Side-chain preferences of a nanobody designed against a zeta toxin domain

The target was a zeta toxin domain-containing protein from Bacteroidota.

Target sequence: MINRINELLKENESFAFETTLSTRSYKNKISKAKEQGYTVTLLFFWLDNIELAKERVKIRVKEGGHHIPEDVIERRYLKGIYNLFDIYLPIIDNVLIFDNSYGKHELIAQKIITEELDILNKNKFSHLKEYYDKKR

Starting nanobody, numbered sequentially rather than by an antibody scheme: QVQLQESGGGLVQPGGSLRLSCAASGSLSGIIFMGWYRQDPGKGRELVALIFSGGQTLYAGSVKGRFTISRDNAKNTVYLEMSSLKPEDTAVYYCNALIARDPDDFEMFWGQGTQVTVSS

Predicted starting complex, target first:
Amino acid sequence: MINRINELLKENESFAFETTLSTRSYKNKISKAKEQGYTVTLLFFWLDNIELAKERVKIRVKEGGHHIPEDVIERRYLKGIYNLFDIYLPIIDNVLIFDNSYGKHELIAQKIITEELDILNKNKFSHLKEYYDKKR
Amino acid sequence: QVQLQESGGGLVQPGGSLRLSCAASGSLSGIIFMGWYRQDPGKGRELVALIFSGGQTLYAGSVKGRFTISRDNAKNTVYLEMSSLKPEDTAVYYCNALIARDPDDFEMFWGQGTQVTVSS
């Protein structure tokens, strides 16, 4: 993931993030790109429940990935959503939020440069937002 | 792999129109969106317009009402119809595509770019 993002920055391309933004390290890379005059686009691919996230990690383990305990997967899933709302939505020029749960990549919300967050699927966005609102 | 070939760029007067085309070839199953970015000299690429596999479209605020993105699925070609062109629309326009190879494996592809120059 981090190496992929660095490659996209070198090529002046938009970022493609996995469904978790559990680390804060991307904030500095985004700020640096904006200082250089780039417009940054974030693609956030959301899985609509934690159990699906666990299932997706189990598939990667079978394909040769490292085992990840389920409590770590849950924590990263939630942290990614918290960081989306707390860190990345305020600072990123263009944000596209997708439901990536069931073989279709539905755009459920978007933020474009000078516009407020535009919610395209209210039910699914509300489901995503419930995870954030439960954050203490 | 995926190859994207842009065409239709050129020199046009302010208020004029152009139509850009992007023909896609190669392993095209799994397209999430295709679209257009543009780049001023010395800057990064700026989103212009996207069209999603379900037919939804998205435009940057600076081009809404002037640009129209469309798709011809039979030709695997995406078009950008640009009207009421302004000098600030001068840029290299890049076609792009985002493709999901599986639920967690995404690839983004770019064309070589086509120059649009709006000058009196």

All structures and outcomes described here were predicted by computation, and none was measured in the laboratory.

1. With L58P in CDR2 and D104F in CDR3, the nanobody was expected to be a weaker binder than the starting design, which remained the baseline. Its Leu58 had rested on the target's strand residues Gln110 and Ile112, while Asp104 had formed salt bridges with Arg56 and Arg60 on a target helix. The variant could not be placed reliably. Proline may have distorted the binder's strand, and phenylalanine could not supply the lost charge.

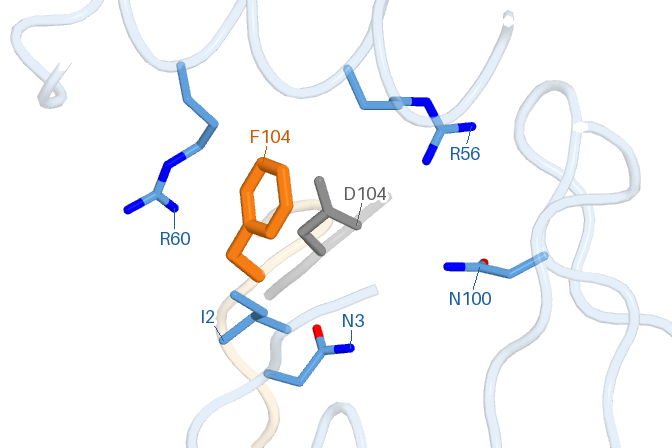
D104F is shown near target Arg56, Arg60 and Asn100, with the old side chain in gray, the new one in orange and target residues in blue. The close-ups each come from a single predicted structure, whose polar contacts are dashed; the text follows the consensus of the predictions, so the two can differ.

2. When L58A was paired with P103W in CDR3, the modelled interface deteriorated. The binder's Pro103 had lain against target Arg56, with a backbone hydrogen bond to Asn100. No dependable binding mode emerged, possibly because alanine was too short to replace Leu58 or tryptophan too bulky for the site.

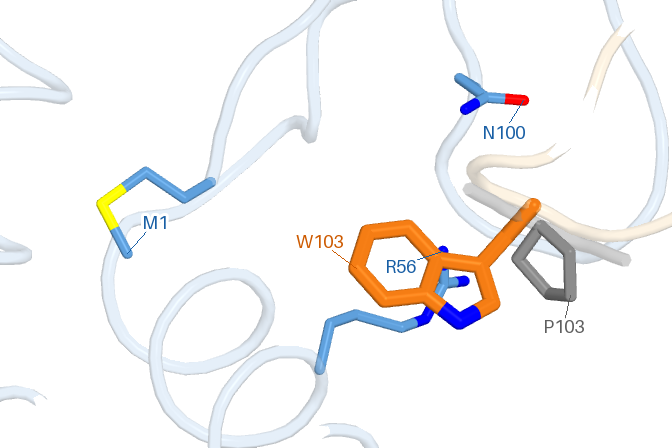
P103W is shown with target Arg56 and Asn100.

3. G54D in CDR2 and P103L together improved the modelled interface and were carried forward. The binder's Leu103 kept proline's contacts with target Arg56 and Asn100, and position 54 had no stable partner before or after. The contacts therefore did not explain the gain.

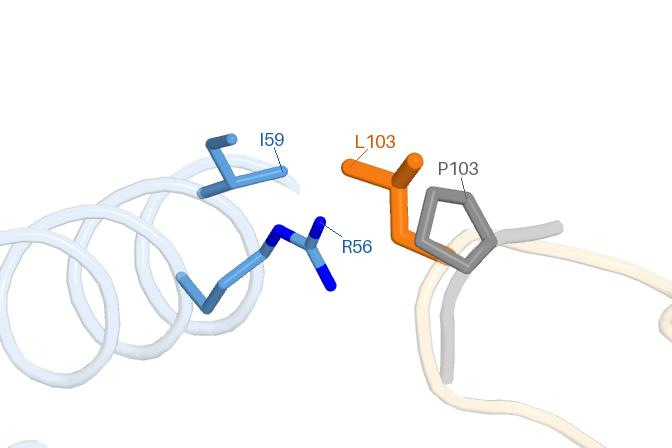
P103L appears beside target Arg56 and Ile59.

4. A variant carrying L58P and the CDR3 mutation F106L was expected to be a much weaker binder. The baseline's Phe106 had nestled against target Phe45 and His105, whose rings suit an aromatic partner. The new orientation was uncertain, and any cost of losing that ring could not be separated from the cost of the proline.

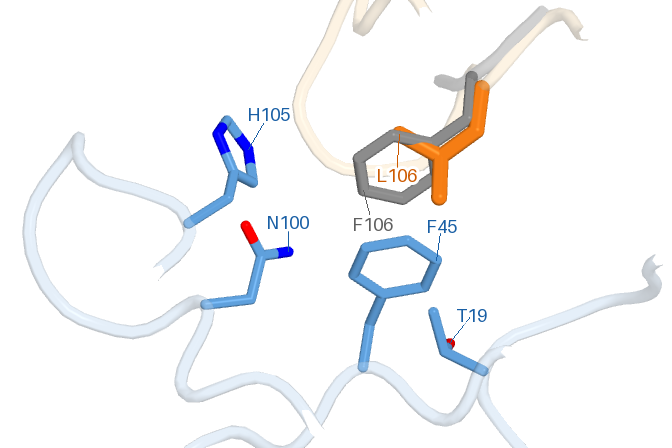
F106L is laid onto the earlier design's pose, with target Phe45, Asn100 and His105.

5. The modelled interface under F52I in CDR2 and F106Y improved, and this variant became the baseline. The binder's Ile52 preserved the hydrophobic contact with target Phe98 and Leu107. Tyr106 stayed against target Phe45, lost His105 and hydrogen-bonded to Asn100, which gave up its bond to the binder's Leu103 backbone. In CDR2, Asp54 now met target Glu106, and both Asp54 and Gln56 hydrogen-bonded to the backbone of target Leu107. The smaller isoleucine may have let this loop settle closer while tyrosine added a useful hydroxyl, but neither mutation was tested alone.

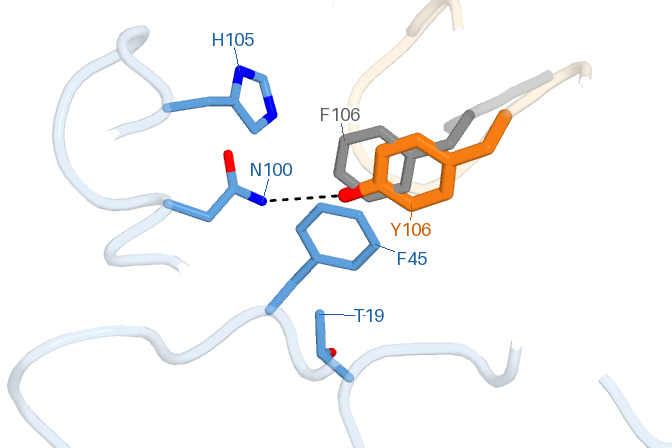
F106Y is shown among target Phe45, Asn100 and His105.

6. I52L and L58R gave what was expected to be a weaker binder. Leu52 held target Leu107 but lost Phe98, and Arg58 left target Leu96 to lie along Leu107, Gln110 and Leu120. The binder's Leu47 and Leu50 gained packing against target Ile112 and Leu96, respectively, but both CDR2 hydrogen bonds to Leu107 disappeared, as did the Glu106 contact. These losses apparently outweighed the added packing.

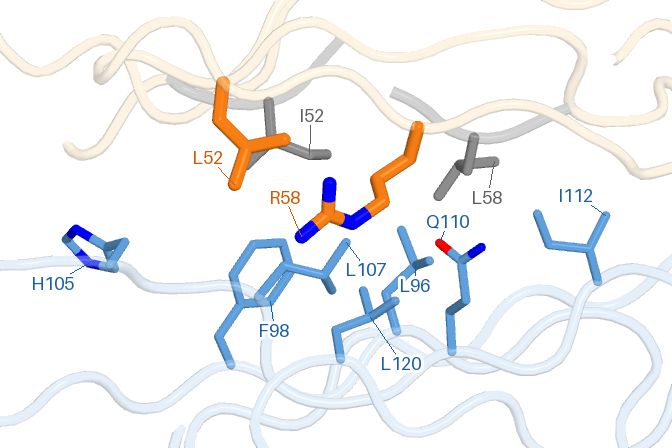
L58R and I52L are shown with target Leu96, Phe98, Leu107, Gln110 and Leu120.

7. After F33L in CDR1, L50S and Y59F in CDR2, and the reversion Y106F, the modelled interface deteriorated. The binder's Phe33 had covered target Leu43 and Phe98, whereas Leu33 only grazed Leu96 and Phe98. Phe106 kept target Phe45 but traded the Asn100 hydrogen bond for a backbone bond with Glu18. Packing against target Glu106 and Gln110 also lapsed. Since binder positions 50 and 59 had been marginal, the mutations at 33 and 106 seemed the likelier causes.

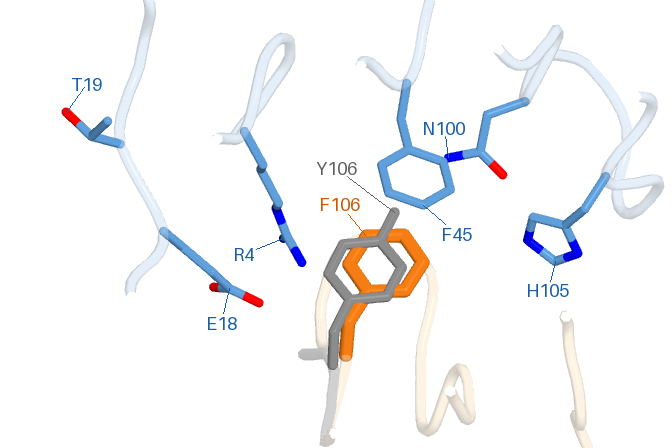
Y106F appears with target Glu18, Phe45 and Asn100.

8. Combining F33Q, D54S, L103Y and Y106R made the modelled interface deteriorate sharply. All four positions had touched the target, including Leu103 against its helical Arg56 and Ile59, and no trustworthy arrangement remained. Placing polar or charged groups where two binder rings had covered hydrophobic strand residues was a plausible cause.

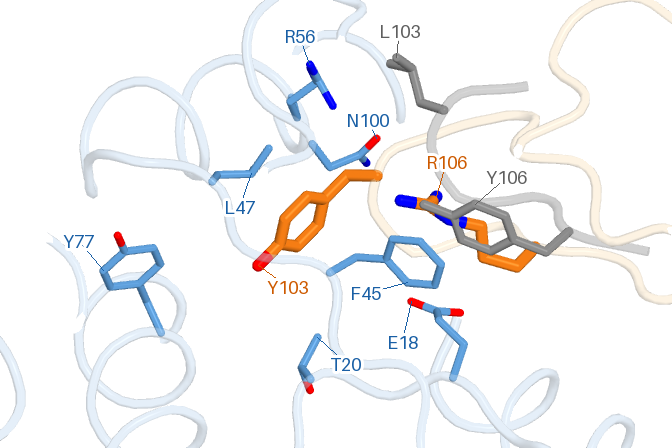
Y106R and L103Y are shown with target Phe45, Arg56 and Asn100.

9. The CDR3 pair L98Y and Y106E was expected to produce a far weaker binder. The baseline's Leu98 and Tyr106 had sat on target Leu43 and Phe45, neighbours on one face of a strand. The new contacts could not be assigned, but tyrosine may have crowded the first site, and glutamate would be costly to bury at the second.

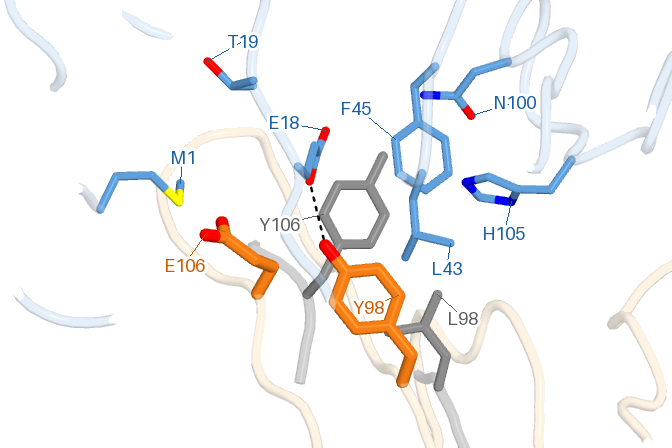
Y106E and L98Y are drawn with target Leu43, Phe45 and Asn100.

10. At the same positions, L98D and Y106K caused a large deterioration of the modelled interface. The binder again lacked a well-defined placement. Charges of either sign had now fared poorly at position 106, always alongside other mutations, suggesting that the surface around target Phe45 needed nonpolar cover.

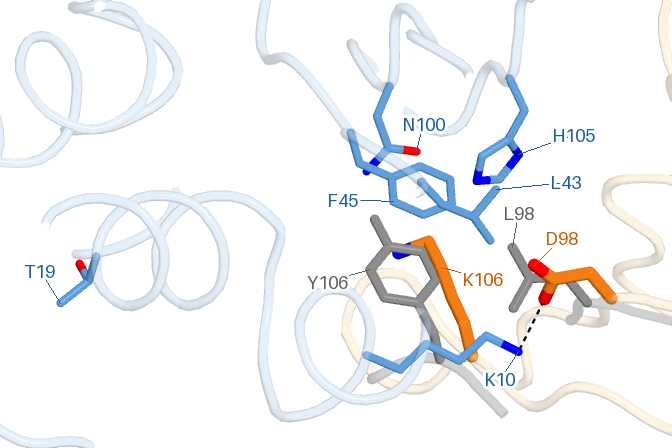
Y106K and L98D are drawn with target Leu43, Phe45 and His105.

11. I32V in CDR1, together with Y59M, D104Q and M108S, left predicted binding essentially unchanged, and the baseline was retained. Val32 kept target Phe98 and His105 but no longer reached Phe45. Gln104 lost the salt bridge to target Arg60, and binder positions 59 and 108 shed only glancing contacts. In possible compensation, Tyr106 gained packing and a hydrogen bond with target His105, and framework Glu46 met target Ile113. The salt bridge thus appeared dispensable in this setting.

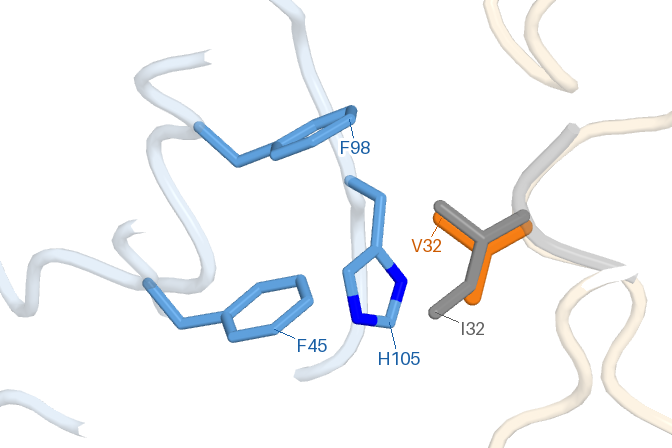
I32V is shown with target Phe45, Phe98 and His105.

12. With I32N and Y106H, the nanobody was expected to be a much weaker binder. Its Ile32 had fitted among target Phe45, Phe98 and His105. The variant's geometry was unresolved, but polar asparagine probably suited that ring-lined site poorly, and histidine offered less nonpolar surface and reach than tyrosine.

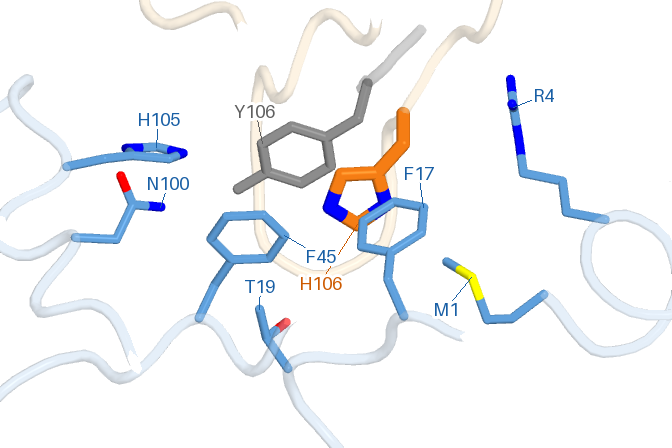
Y106H appears with target Phe45, Asn100 and His105.

13. In the trial of L58F and Y106T, the modelled interface deteriorated severely. The baseline's Leu58 had touched target Leu96 and Gln110, while the variant yielded no credible complex. Phenylalanine may have been too bulky there, and threonine, despite its hydroxyl, was probably too short to span target Phe45 and Asn100.

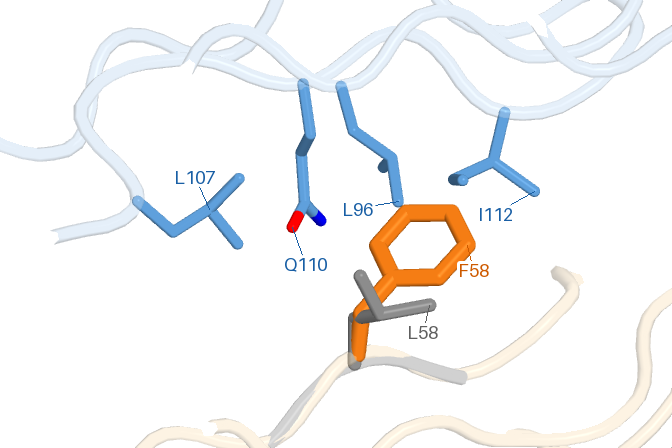
L58F is laid onto the earlier design's pose, with target Leu96, Gln110 and Ile112.

14. I52L, D54H, L98I and D104E yielded a design expected to be a far weaker binder. The three conservative mutations preserved their target contacts. His54, however, moved to target Lys104, giving up Glu106 and the hydrogen bond to the Leu107 backbone. The binder's Ile32 also lost target Phe98, while framework Arg45 gained target Ser14. The contacts pointed toward position 54, although Leu52 had also featured in the decline in trial 6.

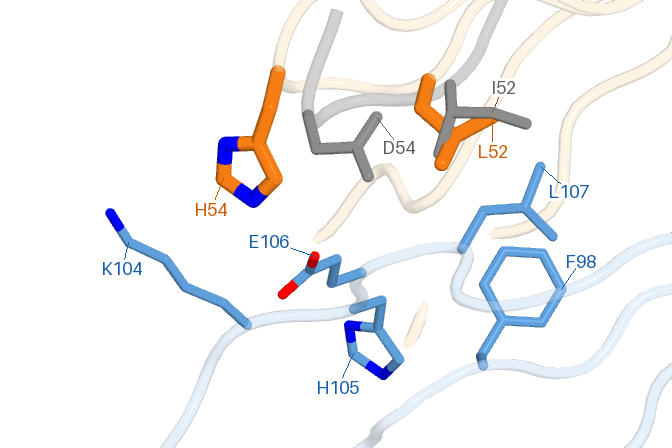
I52L and D54H are shown with target Phe98, Lys104, Glu106 and Leu107.

15. I31V and I32V in CDR1, Q56K in CDR2 and D105Y in CDR3 improved the modelled interface and were kept. Lys56 retained the hydrogen bond to the target's Leu107 backbone, adding a salt bridge to Glu106 and packing against Leu120. As in trial 11, Val32 released target Phe45 while Tyr106 engaged target His105. Asp104 regained its salt bridge to target Arg56, and Leu98 left target Leu43. Binder positions 31 and 105 made no persistent contact, so Lys56 was a plausible, though unisolated, source of the gain.

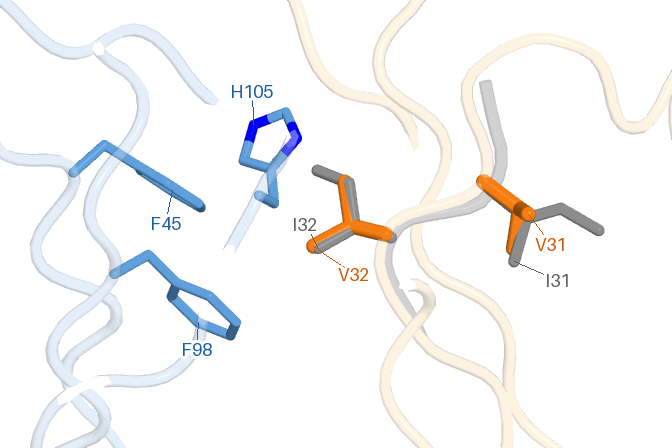
I32V and I31V are shown with target Phe45, Phe98 and His105.

The best design overall carried I31V, I32V, F52I, G54D, Q56K, P103L, D105Y and F106Y. It was expected to be a far stronger binder than the starting nanobody, although its interface was predicted with only moderate confidence.

Final sequence: QVQLQESGGGLVQPGGSLRLSCAASGSLSGVVFMGWYRQDPGKGRELVALIISDGKTLYAGSVKGRFTISRDNAKNTVYLEMSSLKPEDTAVYYCNALIARDLDYYEMFWGQGTQVTVSS

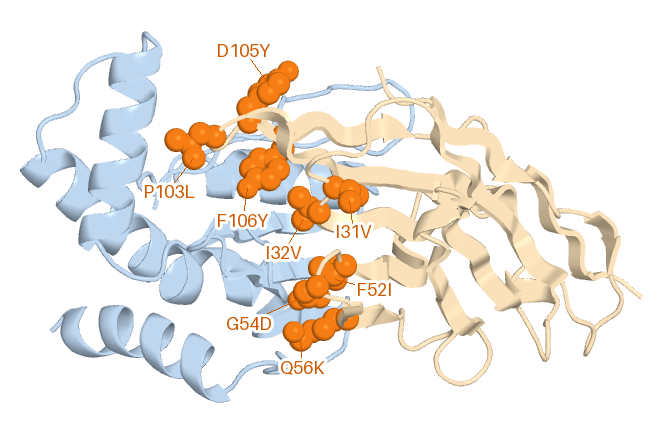
The final complex is shown with the target in pale blue, the binder in pale orange and side chains differing from the start as orange spheres.

Since mutations were always made in groups, the preference at each position was an inference. The predictions favored hydrophobic cover for the target's strand residues Leu43, Phe45, Leu96, Phe98 and Leu107. The binder supplied it with valine or isoleucine at 32, phenylalanine at 33, isoleucine at 52, and leucine at 58 and 98. At 106 they favored a six-membered aromatic ring, preferably tyrosine, which could cover target Phe45 while hydrogen-bonding to Asn100 and His105.

Around this core, the predictions favored binder Asp54 and Lys56 for bonding to the target's Leu107 backbone, with the lysine also pairing with Glu106. Binder Leu103 and Asp104 suited the target's arginine-bearing helix, although glutamine at 104 was tolerated in one combination. The predictions disfavored designs with charged or smaller residues at 106, polar residues at 32, 33 or 98, histidine or serine at 54, or any of the tested replacements for Leu58.